# Side-chain swaps in a minibinder against a SpoIIAA-like protein

The target is a SpoIIAA-like protein from Hymenobacter.

Target sequence: MQNAPPAQLLALEDDQGSALAEYSIFPDEGLLCVRWHGHLTGAEIVKGVQQGSHWRDQFAYSLILNDKSDTSGDWSEALPWLQYEWLPLALEAGVKAMAYVFSPDRENRFASQTFVNALRPHMAIEVFEDLDLAMAWLRQQRCPENSRPAASFPEQ

Starting minibinder: MSSSSSSSSSLEEKLKRRRKVYKAVEKAKKELYRASQANGSLSREELIEMGLELLKKELAKEGVTDFTEARQKRIVKVMVNELEVASASSSSQ

Folding the sequences together gives this model.
């Protein structure tokens, strides 16, 4: 409970009422965090991205943390939709970097690796096992000039 | 034409439509890639126009006719970006 609250939070549920995804916006950093939960299918990924889109469109962000560390399941059926529906809109909106935290689940990791590979031509993207390392890397992407905030967490 | 029997349409119909869209996009991309290889001096604008024609045609073959032109153009720009990156990286061997 001791993490600093994000500026805005959206929590989404699947069709069964279980936790699906949580979106957090940190406007001072231009950062969107999405954390996924549970056994994922392609349909649930599409639903979670679509249901979040109207909320996300209210904010400007260029950096994404995509956290799948607490998930399982093969969601690879969503990959064409992500590549051909989500990605063009994300690029138009100004997304330029993603840090991706992998699940330990083999099928989930495979779908995630395929997605990461599809994104590489379009943005800075790196894979992490550790959320803190992912966040540190993303903060470096925020300032393309060679200066970084002194604080290791969001700027005021 | 999309089959929307209100919001209660079956999951199977939604999955079937998604597969049709994916099939059309992949086929259009393959044909665009082949055209780019056959005619290596096509500009980015020419590739986009060709991709739009190919994508519209392939979507129509699958009964998907309700994509807006703006949506189609965004998809085609992604295809062209990928071709340009592939071309830039292929000279190293």
């Amino acid at each position: 409970m001791q993490n600093a609250p994000p500026a805005q939070l959206l929590a989404l549920e699947d069709d069964q009422g279980s936790a699906l995804a949580e979106y957090s916006i940190f406007p001072d950093e231009g950062l969107l965090c999405v954390r996924w939960h549970g056994h994922l299918t392609g349909a649930e990924i599409v639903k979670g991205v679509q249901q979040g889109s109207h909320w996300r469109d209210q904010f400007a962000y260029s950096l994404i943390l995509n956290d799948k560390s607490d998930t399982s399941g093969d969601w690879s059926e969503a990959l064409p939709w992500l590549q051909y529906e989500w990605l063009p809109l994300a690029l138009e909106a100004g997304v330029k970097a993603m840090a991706y935290v992998f699940s330990p689940d083999r099928e989930n990791r495979f779908a995630s690796q395929t997605f990461v590979n599809a994104l590489r031509p379009h943005m800075a993207i790196e894979v992490f096992e550790d959320l803190d390392l992912a966040m540190a890397w993303l903060r470096q992407q925020r300032c393309p000039e060679n200066s970084r905030p002194a604080a290791s967490f969001p700027e005021q | 034409m999309s089959s929307s029997s209100s919001s209660s349409s079956s999951l199977e119909e939604k999955l079937k439509r998604r597969r049709k869209v994916y099939k059309a996009v992949e086929k259009a991309k393959k044909e665009l890639y082949r055209a780019s290889q056959a005619n290596g001096s096509l500009s980015r604008e020419e590739l986009i126009e060709m991709g739009l024609e190919l994508l519209k045609k392939e979507l129509a073959k699958e009964g998907v006719t309700d994509f807006t032109e703006a949506r189609q153009k965004r998809i085609v720009k992604v295809m062209v970006n990928e071709l340009e990156v592939a071309s830039a990286s292929s000279s190293s061997q």

All structures and binding changes here are computed predictions, not measurements.

## Mutant 1: S6E and V25A

Swapping S6E and V25A into the starting binder gave higher predicted affinity. Position 6, in a loop, made no lasting target contact as either residue. In helix 1, the smaller A25 rested against target Y84 as V25 had, and binder R74 gained a salt bridge to target E92. A methyl group may fit more comfortably beside the tyrosine ring, but neither swap was tested alone. Both were carried forward.

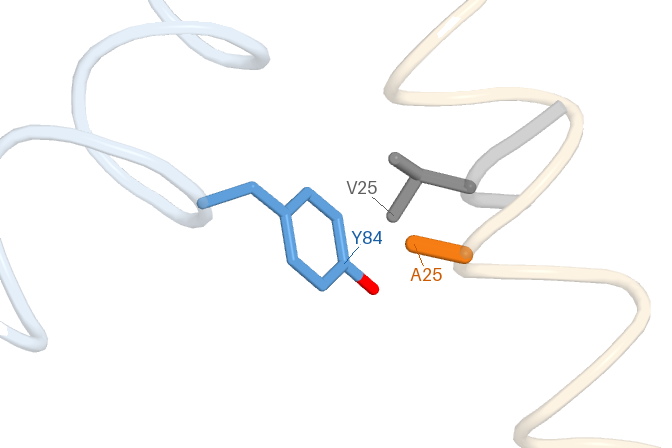
V25A beside target Y84, with the old side chain in gray, the new one in orange and target residues in blue. Throughout, dashed lines are the polar contacts of just the one model drawn; only those that persist from model to model count as bonds in the text.

## Mutant 2: E82D

E82D, in helix 3, made a better predicted binder. E82 had both hydrogen-bonded to target H122 and leaned against it, whereas D82 kept just the hydrogen bond. Binder N81 now touched and hydrogen-bonded to H122 too, and binder V78 reached target L87. Shortening the acid by one carbon may have let the helix settle closer. D82 was kept.

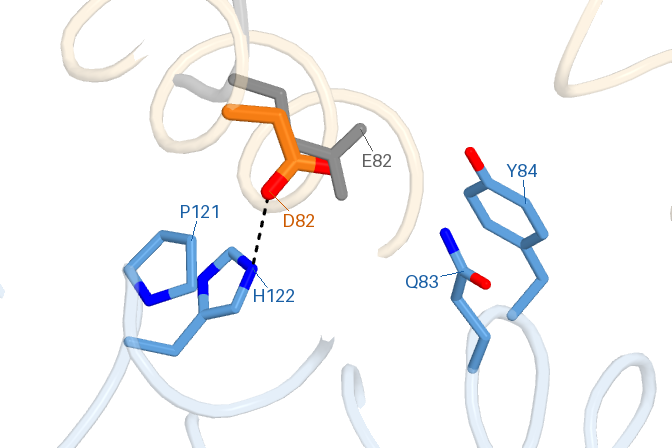
E82D with target Q83, Y84, P121 and H122.

## Mutant 3: A25R

With A25R, predicted affinity was far lower than for the best design so far. A25 had sat against target Y84, but the arginine mutant could not be placed reliably on the target. A long, charged side chain probably had no room there. Alanine stayed.

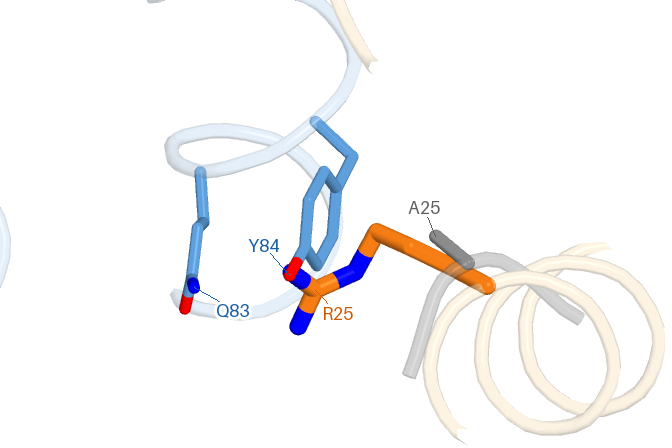
A25R, laid onto the earlier design's pose, with target Q83 and Y84.

## Mutant 4: E26W

E26W produced a much poorer predicted binder. In helix 1, E26 had lain against target Y84 and hydrogen-bonded to it. Tryptophan replaces that carboxylate with a bulky ring system, and the model found no trustworthy binding arrangement. The lost bond, crowding or both could have been responsible. E26 was retained.

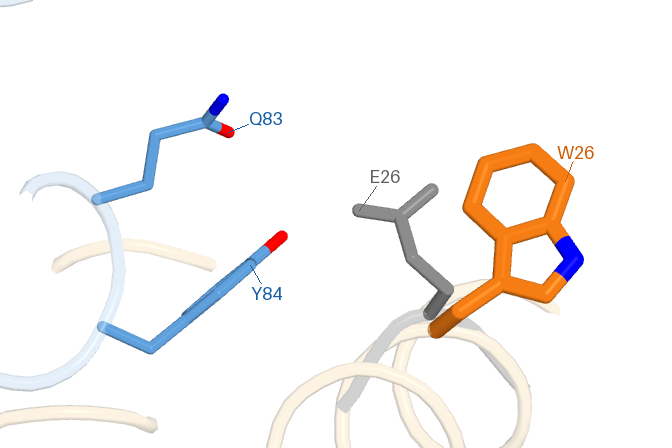
E26W near target Q83 and Y84.

## Mutant 5: A25Q

Predicted affinity fell steeply with A25Q. Where alanine had fitted against target Y84, glutamine left the binder's placement uncertain. Glutamine is neutral, so arginine's charge was unlikely to be the whole problem at this position, and size or polarity seemed more plausible. The swap was dropped.

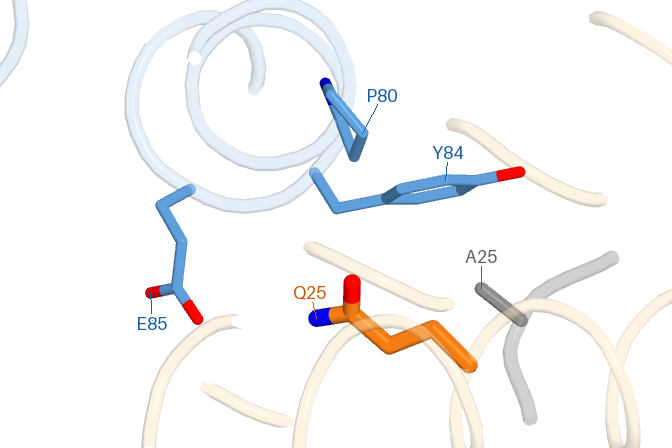
A25Q among target P80, Y84 and E85.

## Mutant 6: L15E

The helix 1 swap L15E lowered predicted affinity. L15 had only grazed target E77, and E15 formed no persistent contact. Putting one carboxylate near another may have been repulsive, and a hydrophobic surface was lost as well. Leucine remained.

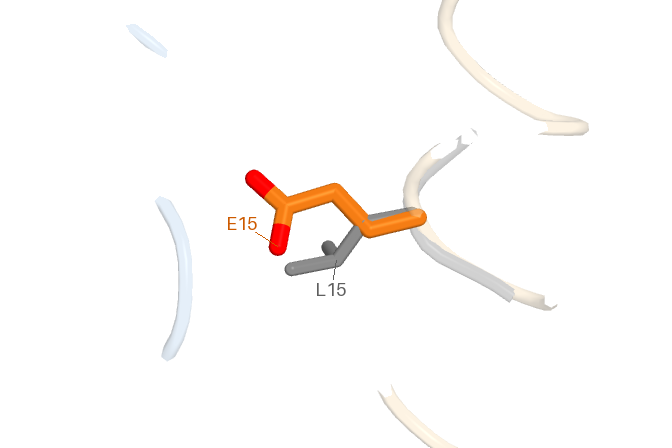
L15E, with the old binder laid onto the new pose and no target residue near enough to draw.

## Mutant 7: S91A

S91A left predicted affinity about the same. Neither serine nor alanine engaged the target from this spot at the far end of helix 3, so the hydroxyl apparently mattered little. The swap was not kept.

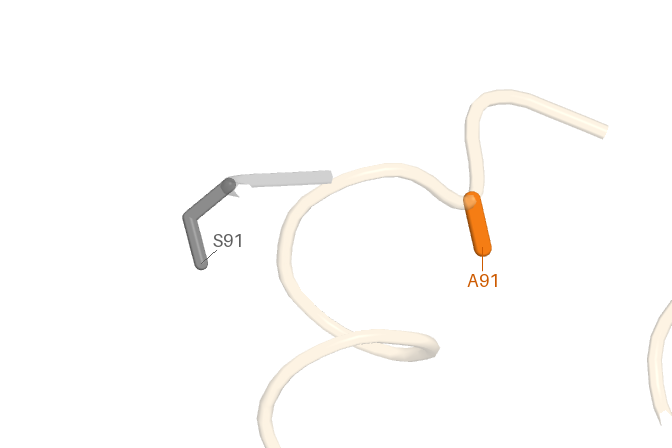
S91A, with the old binder laid onto the new pose and no target residue within drawing range.

## Mutant 8: S43H

The S43H mutant was a better predicted binder. This loop position had no stable contact with the target before or after, so the contacts did not explain the gain. H43 became part of the best design so far.

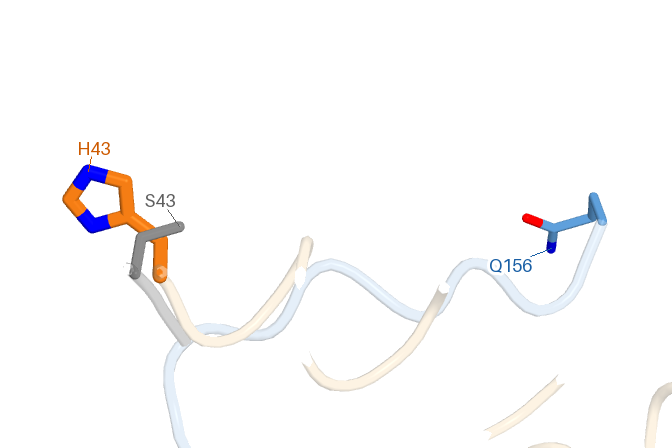
S43H with target Q156.

## Mutant 9: A25L

A25L gave much lower predicted affinity. Leucine still contacted target Y84, and binder Y22 even gained a hydrogen bond to the backbone of target W81. Since a hydrophobic side chain had now fared badly alongside arginine and glutamine, size was the likeliest common cause. The binder kept A25.

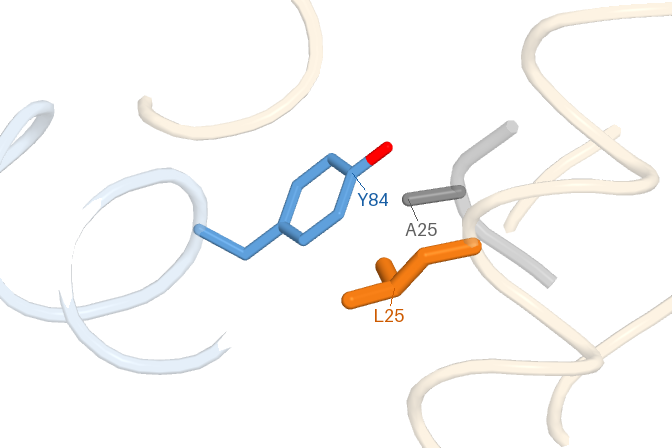
A25L next to target Y84.

## Mutant 10: M79V

Predicted affinity rose with M79V in helix 3. Methionine and valine both only brushed target Y84, but the neighbouring binder V78 now made contact with that ring. The shorter side chain may have allowed a snugger fit around the tyrosine. V79 was carried forward.

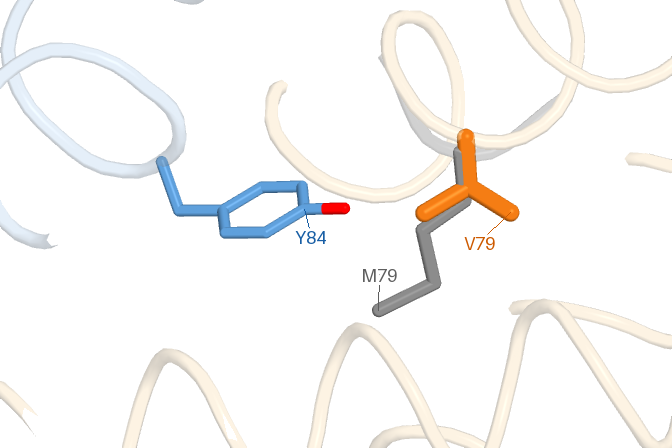
M79V close to target Y84.

## Mutant 11: R18H

R18H, in helix 1, yielded a better predicted binder. R18 had by then been lying against target V46 and W81, while H18 nestled against P80, W81 and E85. Binder K14 also reached W81, and binder L15 met target G42 and A43, although binder E26 lost its packing against Y84. A compact ring may suit the proline and tryptophan surface and let this end of the helix approach more closely. H18 joined the best design so far.

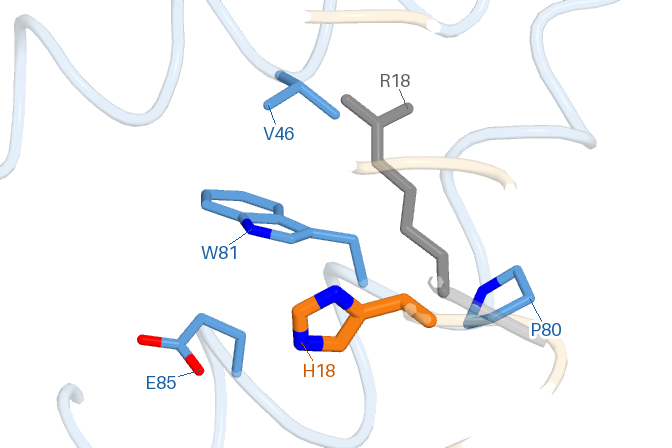
R18H with target V46, P80, W81 and E85.

## Mutant 12: A35K

A35K made no appreciable difference to predicted affinity. The position lay further along helix 1 than the contacting residues, and neither side chain engaged the target, so the new charge presumably had no partner there. Alanine was left in place.

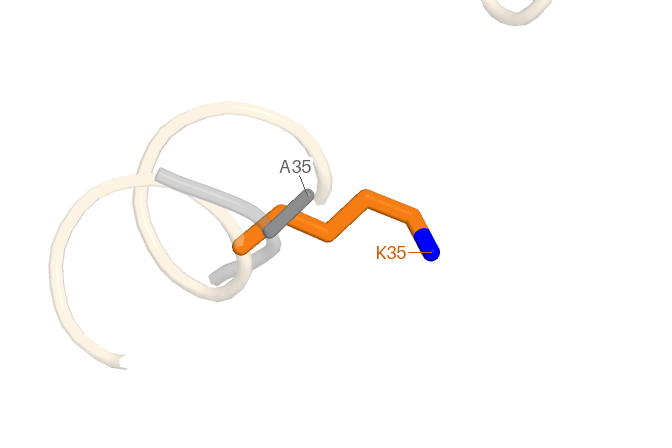
A35K, with no target residue close enough to show.

## Mutant 13: D66N and A86L

Together, D66N and A86L gave a predicted binder comparable to the best design so far. Position 66 sat in a loop and position 86 in helix 3, and neither held a target contact before or after. The lost charge and added bulk thus appeared to fall outside the interface. Neither swap was adopted.

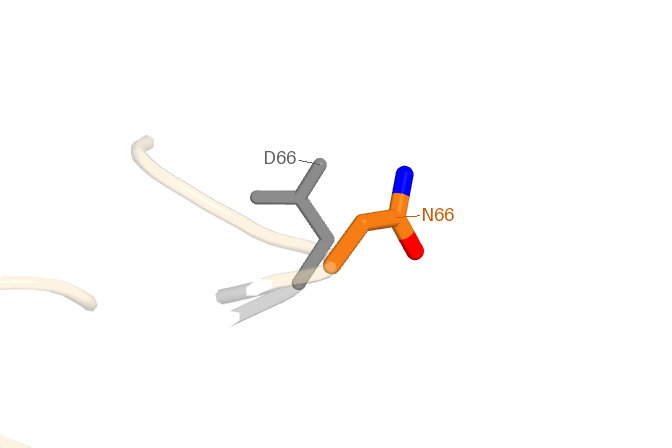
D66N, with no target residue near enough to appear.

## Mutant 14: T68S

Predicted affinity was essentially unchanged by T68S. The swap removed a methyl group from a loop residue that had no regular contact with the target in either form. T68 stayed.

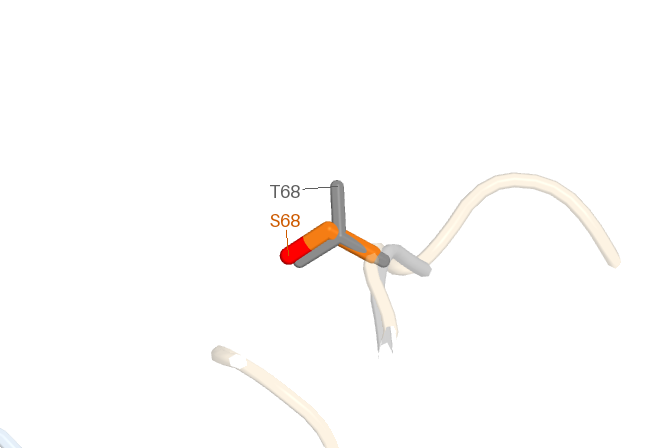
T68S, with no target residue in drawing range.

## Mutant 15: E31K and R71Q

Combining E31K and R71Q left predicted affinity roughly level. Position 31, in helix 1, stayed clear of the target with either charge. In helix 3, R71 had formed a salt bridge with target E85, and Q71 offered no lasting contact in its place. That bridge may have been worth little, as is common for solvent-exposed ion pairs, though E31K could have masked a loss. Both swaps were set aside.

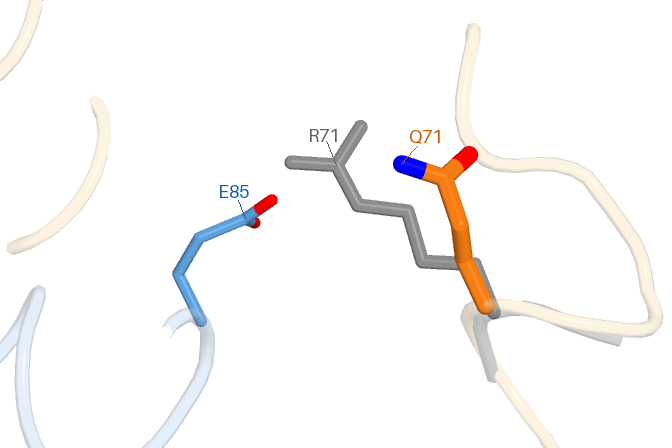
R71Q with target E85.

## Mutant 16: S7I

The S7I mutant was neither a clearly better nor a clearly poorer predicted binder. Serine had no steady partner on the target from this N-terminal loop, and the hydrophobic isoleucine found none either. The swap was not retained.

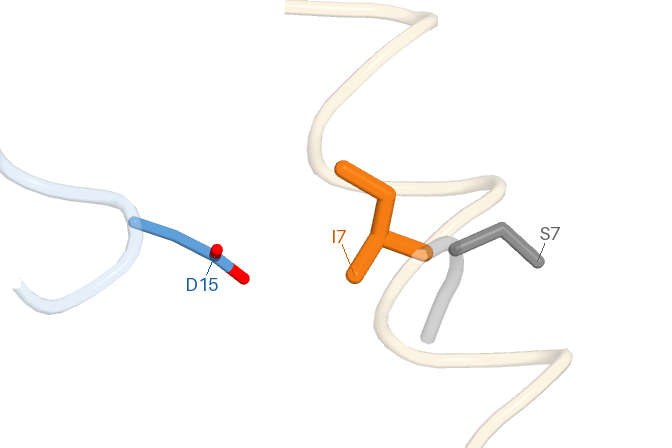
S7I with target D15.

## The resulting design

The best design overall was mutant 11, carrying S6E, R18H, V25A, S43H, M79V and E82D. It was a far better predicted binder than the starting design, and its interface was modelled with confidence.

Final sequence: MSSSSESSSSLEEKLKRHRKVYKAAEKAKKELYRASQANGSLHREELIEMGLELLKKELAKEGVTDFTEARQKRIVKVVVNDLEVASASSSSQ

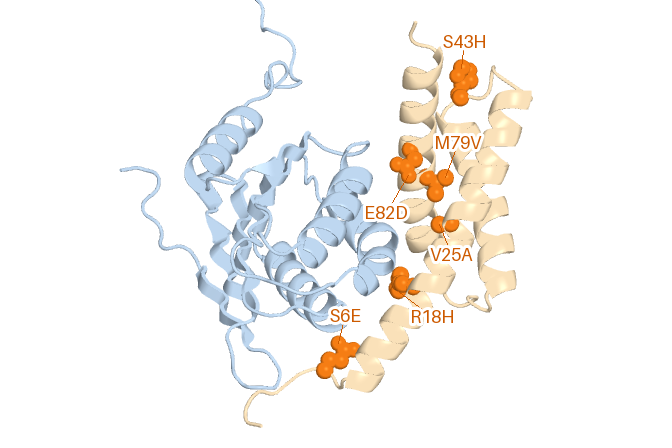
The whole final complex, with the target in pale blue, the binder in pale orange and side chains that differ from the start as orange spheres.

## What this target wants from a binder

The predictions favored two binder helices fitted closely around target Y84, which met binder Y22, A25, E26 and I75. Position 25 did best with a very small side chain, and position 26 did far better with a hydrogen-bonding glutamate than with tryptophan. Nearby, valine was preferred to methionine at 79.

Along helix 1, the model favored a compact histidine at 18, against target P80, W81 and E85. It also preferred leucine to glutamate at 15, which finally faced target G42, A43, E77 and A78. On helix 3, a short acid was favored at 82, sharing target H122 with binder N81. Binder V78 covered target L87 and P88, V85 met target P121, and R74 paired with target E92, though these binder residues were never varied. The bridge from binder R71 to target E85 appeared dispensable, with the caveat that it was not removed alone.

The swaps to avoid, by these predictions, were arginine, glutamine or leucine at 25, tryptophan at 26 and glutamate at 15. Swaps confined to positions without target contacts mostly changed little, with S43H the unexplained exception.